Biochemist: The target is a C_GCAxxG_C_C family protein from Eubacteriales: MSNITEYFYKGGLNCAESTMRCLIENEVVDIPLESVRMMSGFGGGMQRGAVCGAVISAVAAIGSKTGRVEPGESRQPSAAAVREFLNRFEDEFGTLYCHELQKTYVKEHALKSEGMYRACTVFVEKAVELTEEILQKNG

The starting binder is a nanobody: DVQLVESGGGLVQPGGSLRLSCAASESKFSRYTRAWYRQGPGEQRELVAVIDSAGIISYADSVKGRFTISRDNAKNMVYLLMSNLRPEDTAVYYCNRLGQKPWGQGTQVTVSS

Modelled complex:
């Protein structure tokens, strides 16, 4: 399958778009490809350095399999799956926040000539990896 | 559960060459960005070379033109061919998923006359 680098680094999609695009193409979730456009606003931590767009996109993907449509449905499947994803992502990178990832992880792991975006590919890689593992375990 | 095992280090004279290898035990090896880092005595670990899942490669300026990173996705291997070695290349070399856990034990490269 699809190469995360091709969507994110070379393709120009942001981290949120790239994460969802890869999850759909890897058949981790069964939603229309056009759903990727719903992720466009989450790049750059919602343009404010807030929660990493790859994290938000993964949470949305988890929701597509575990979330609710009707008021009477249980919140627990989605809450549990999302909590596991967030805990594991934070365990690896120390934070969920784009601005903190940029100041710490990206600063340490980027080559000068590449700018910050190359290192951010690993956040997309991890988000896809974790989501796949979590949803396979639950499905 | 990823295990990374670096090998191929040794003692070499300036101007010499070495080929480092890294065996990675993980499923879906081909999906992930791979990198080589090095850490000299008393120094911070530094990124030396990166190869992503599409095969796009980048090098630190200090090694550009002398080092070559490559990967063999069928064998789950990453390589670093080092040529025209200099004393300042002396370090423990690590392969890694661009900063992610875990780290291997590394392999020592010593360039000395």

Numbering each chain sequentially, with no antibody scheme, how does the binder sit?

Structural biologist: All the structures and outcomes here are computed, with no experimental check. The nanobody lies against a mostly helical surface. CDR1 meets the target's acidic E125, E129 and E132, CDR2 reaches its N3, T5, E114 and R118, and CDR3 lies along its E92, F93, Y105 and V122. The framework contacts target residues H109 to L111.

Biochemist: Categorise the binder changes R97S, L98V and K101M together: affinity-enhancing, reducing or neutral?

Structural biologist: Strongly affinity-reducing, by prediction. In the starting design, R97 forms a salt bridge with target E129, L98 rests against target V122, and K101 hydrogen-bonds to the backbone of target D91. The variant has no reliable placement, so I cannot say which change matters.

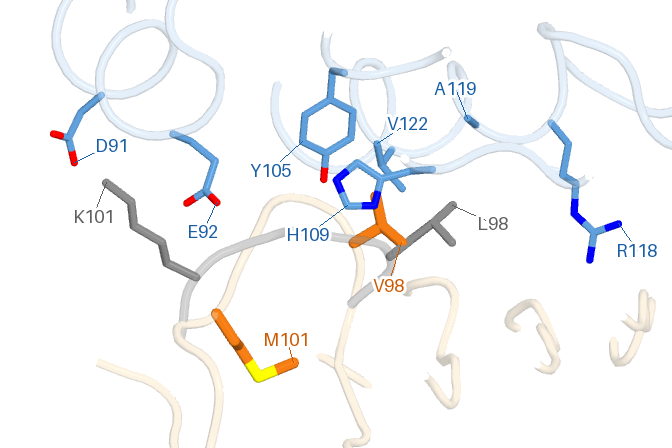
L98V and K101M laid onto the earlier pose near target D91, E92 and V122, with old side chains gray, new ones orange and target residues blue. In every panel, a dashed line is a polar contact in that particular model; the text counts only contacts that most of the models share.

Biochemist: Should Y32F, L98N and Q100L go into affinity maturation?

Structural biologist: No; together they seem to undermine predicted binding badly. F32 and N98 keep their predecessors' contacts, while L100 trades a hydrogen bond to target K126 for contact with target V122. That hardly explains the drop, though a short, polar asparagine may suit the nonpolar V122 poorly.

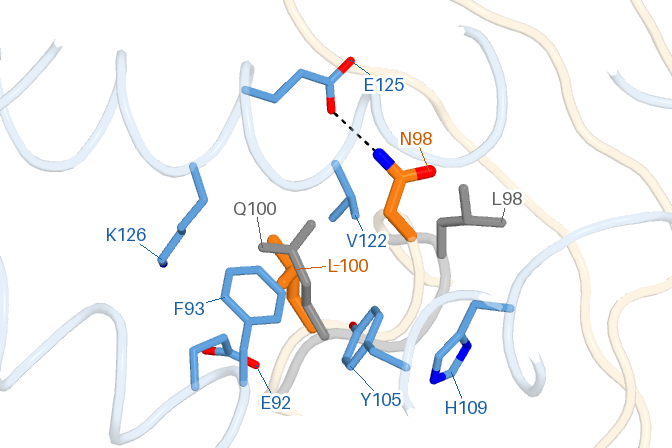
Q100L and L98N beside target F93, Y105, V122 and K126.

Biochemist: What's the binding verdict on D52S, Y59K and G99R?

Structural biologist: Unfavorable: much weaker predicted binding. Serine cannot reproduce D52's salt bridge to target R118, and new positive charges arrive where Y59 and G99 only graze the target. With the variant's pose uncertain, the cause stays open.

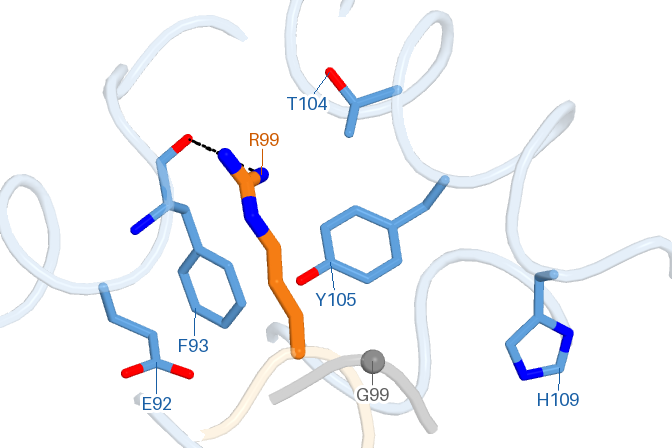
G99R with target E92, F93, Y105 and H109.

Biochemist: Do Y32D, D52A and G99R leave binding unchanged?

Structural biologist: No, computed binding falls sharply, again without a dependable pose. Y32 normally lies against target E125 and E129, which could repel an aspartate, but the other changes may contribute too.

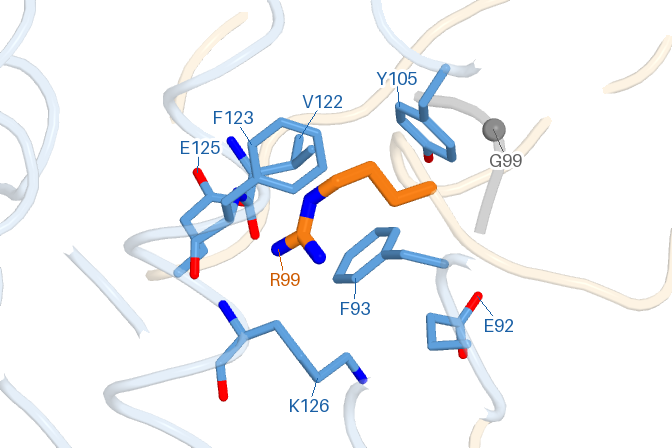
G99R laid onto the earlier pose near target E92, Y105, V122 and K126.

Biochemist: With S53N and Q100K, would you call the binder stronger or weaker?

Structural biologist: Much weaker, as modelled. Originally S53 hydrogen-bonds to target N3, and Q100 to target K126. A lysine beside K126 might be repelled, although the variant's position is too uncertain to tell.

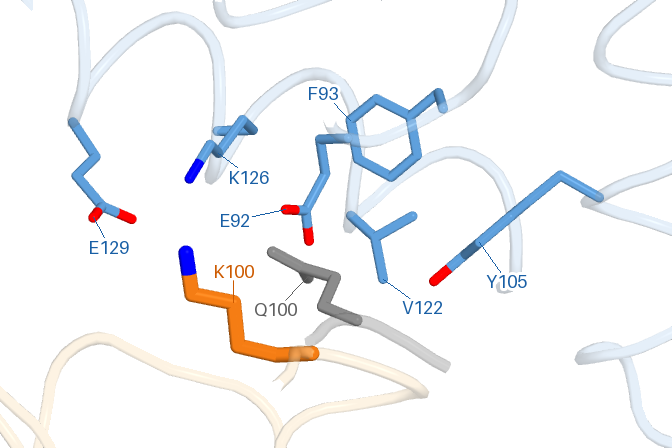
Q100K among target E92, F93, Y105 and K126.

Biochemist: How would you categorise Y32K with T33H?

Structural biologist: Strongly affinity-reducing in the prediction, so we keep the starting design. K32 forms a salt bridge with target E129, but binder R97 loses its own. H33 contacts target T121, giving up threonine's backbone and side-chain hydrogen bonds to target E125. The new contacts seem to displace more useful ones.

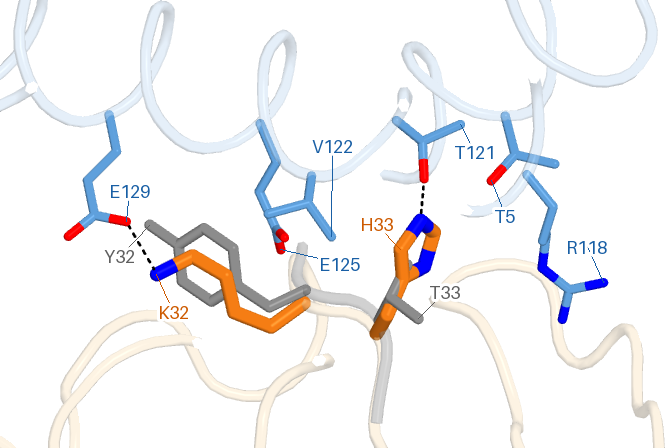
T33H and Y32K near target T121, E125 and E129.

Biochemist: Should T33I and L98R go forward?

Structural biologist: Yes; they boost predicted binding, making this the best design so far. I33 lies against target E125 and keeps the backbone hydrogen bond. R98 preserves leucine's contacts with target Y105 and V122, touches target A119, hydrogen-bonds to the backbone of target H109, and forms a salt bridge with target E114, which loses its bond to binder S58. Arginine's nonpolar stem and charged tip plausibly suit this mixed site despite target R118 nearby, though neither change is tested alone.

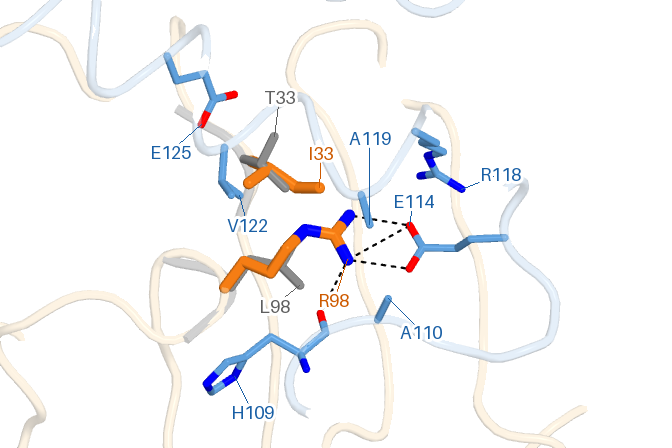
L98R and T33I with target H109, E114, V122 and E125.

Biochemist: What's the verdict on adding I56L and S58T?

Structural biologist: Indifferent: no real change in predicted binding, so neither is kept. Both positions still hydrogen-bond to target R118. T58 gains contact with target L111 and E114, while L56 loses target Y9 and K10, and binder Y59 loses its backbone bond to target S113. Gains and losses may cancel.

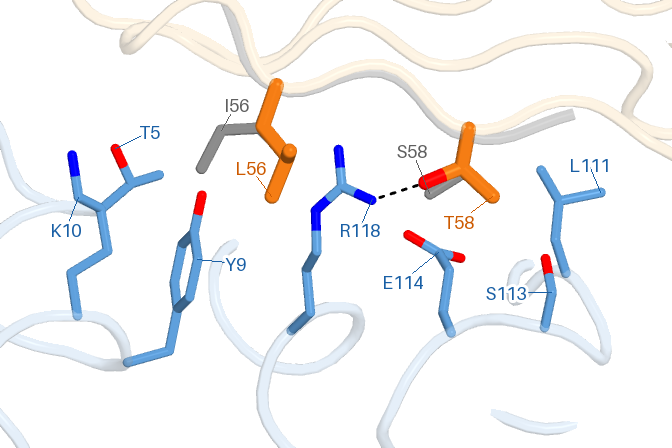
S58T and I56L near target Y9, L111, E114 and R118.

Biochemist: Is binding unchanged by I33R with G99L?

Structural biologist: No, it is predicted to drop steeply. I33 and G99 make backbone hydrogen bonds to target E125 and Y105, respectively. Larger side chains might disturb those close approaches, but there is no trustworthy pose to confirm it.

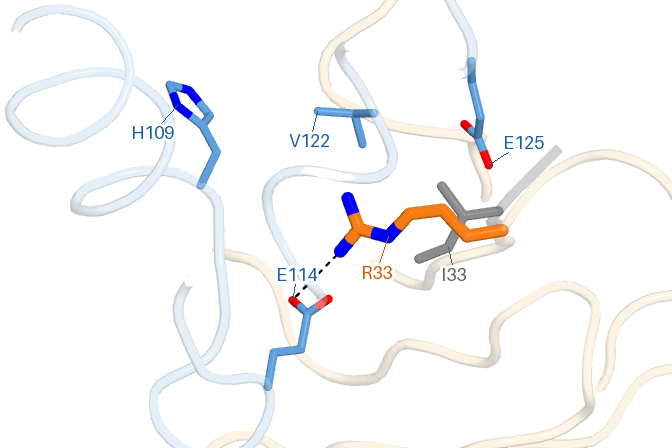
I33R with target H109, E114, V122 and E125.

Biochemist: Would Y32T and S58G make a stronger or weaker binder?

Structural biologist: Far weaker, by prediction. T32 only brushes target E125, where the tyrosine made solid contact. G58 loses serine's hydrogen bond to target R118, and binder I56 loses its backbone bond there too. Trimming both side chains probably leaves the loops less supported.

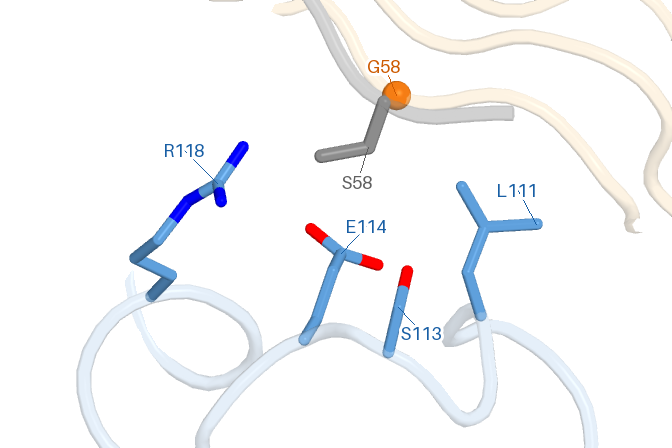
S58G beside target L111, S113, E114 and R118.

Biochemist: Categorise Y32F with I33T.

Structural biologist: Affinity-enhancing, as computed, and now the best design so far. F32 lies against target E129 as well as E125, and the restored T33 regains its side-chain hydrogen bond to E125. Either could help. Since R98 stays, the improvement over the start evidently does not require isoleucine.

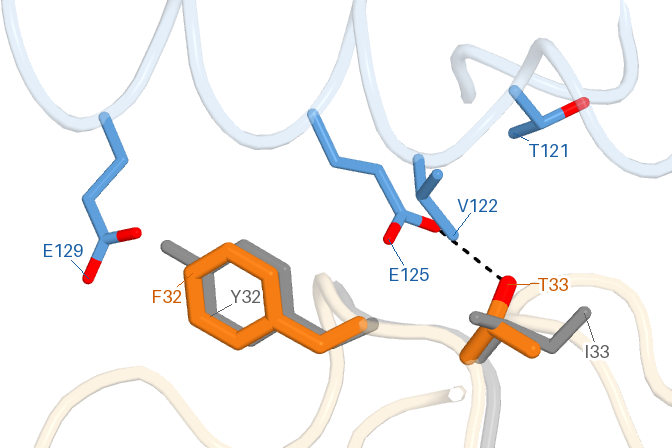
I33T and Y32F near target E125 and E129.

Biochemist: Should R31F, A54G and Q100I join the maturation round?

Structural biologist: Yes; they are expected to strengthen binding, and this becomes the best design so far. F31 gives up a salt bridge with target E132 and nestles against the target's M1, I4, C22, E125 and V128. I100 exchanges the hydrogen bond to target K126 for contact with target V122, while G54 only skims target T5. Covering nonpolar surface is a plausible source of the gain, but no change is isolated.

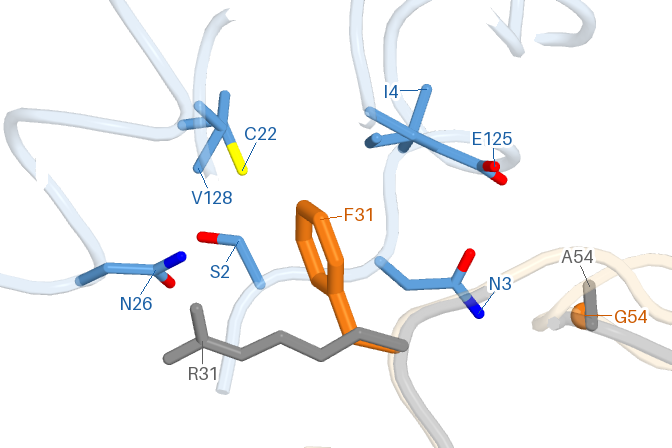
R31F and A54G with target N3, I4, C22 and V128.

Biochemist: What's the binding verdict on Y59D, G99R and I100P?

Structural biologist: Unfavorable: much weaker modelled binding. R99 gains salt bridges to target E92 and E129, though it sits near the positive target K126. Proline has no backbone NH, and P100 loses the hydrogen bond to target Y105. D59 loses the bond to target S113, and binder R98 comes away from target A119 and V122. These losses apparently outweigh the new charge pairs.

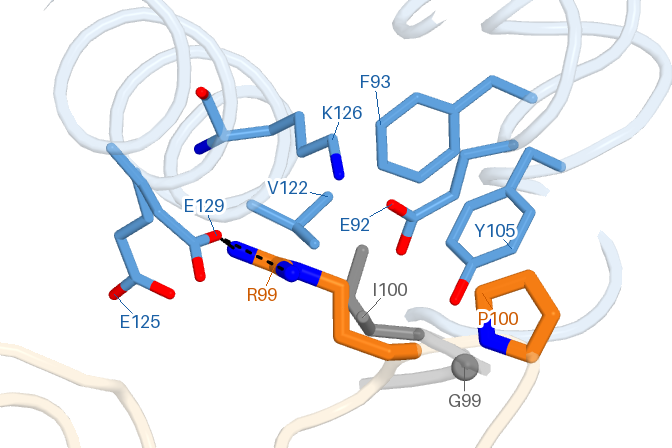
G99R and I100P among target E92, Y105, K126 and E129.

Biochemist: Do I56T and R98W leave binding unchanged?

Structural biologist: No, predicted binding goes down. W98 still covers target H109, A119 and V122, but lacks the salt bridge to target E114 and the backbone bond to target Y105. T56 swaps packing against target Y9 and R118 for hydrogen bonds to target K10 and R118. Bulk may be no substitute for arginine's charge, though T56 could share the blame.

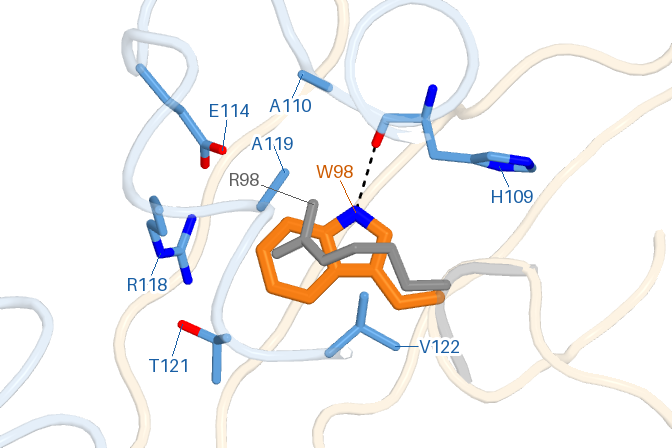
R98W beside target H109, E114, A119 and V122.

Biochemist: With K28T and F31S, is the binder stronger or weaker?

Structural biologist: Weaker, in the prediction. T28 loses lysine's contact with target M1 and salt bridge to target E132. S31 merely grazes target E125, leaving the patch phenylalanine covered. Either loss could account for the decline.

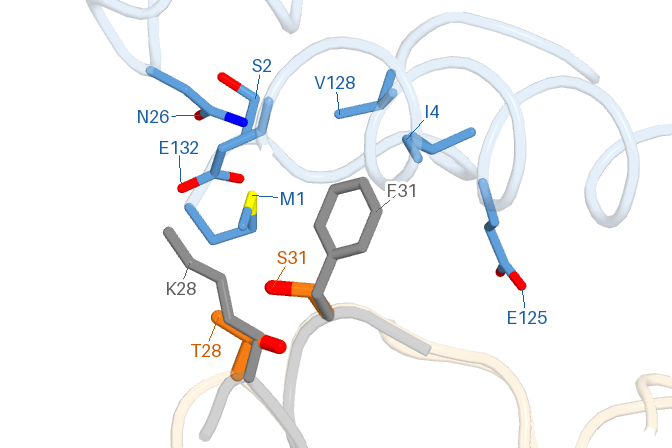
F31S and K28T near target M1, I4, V128 and E132.

Biochemist: Which design is best overall?

Structural biologist: The one carrying R31F, Y32F, A54G, L98R and Q100I. It is predicted to bind far better than the start, with a confidently modelled interface: DVQLVESGGGLVQPGGSLRLSCAASESKFSFFTRAWYRQGPGEQRELVAVIDSGGIISYADSVKGRFTISRDNAKNMVYLLMSNLRPEDTAVYYCNRRGIKPWGQGTQVTVSS

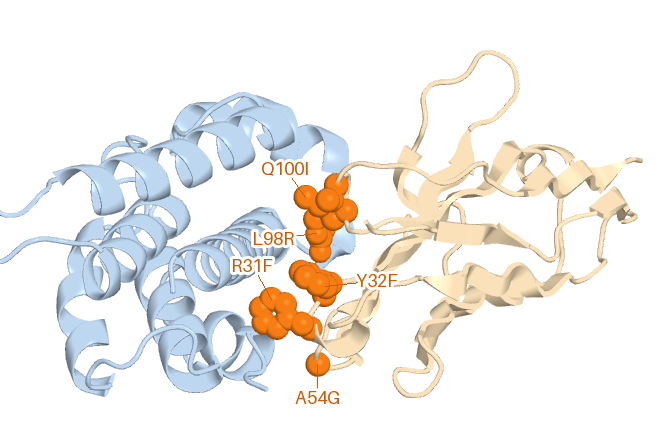
The final complex, with the target pale blue, the binder pale orange and side chains that differ from the start as orange spheres.

Biochemist: What does this target want from a binder?

Structural biologist: Changes come in groups, so single-position preferences are inferences. In CDR1, the predictions favor an aromatic residue at 31 for the patch around target I4 and V128, another at 32, and a compact residue at 33 that keeps the backbone bond to target E125. Binder K28 and R97 supply positive partners for target E132 and E129.

In CDR3, they favor arginine at 98, spanning target V122 and E114, glycine at 99, and isoleucine at 100 against target F93, all with backbone bonds to target Y105. In CDR2, a small hydroxyl side chain at 58 holds target R118.

They disfavor variants with small or charged residues at 32, histidine or arginine at 33, shorter side chains at 98, bulk at 99, or proline at 100. An extra salt bridge seems a poor trade when it costs existing packing and backbone hydrogen bonds.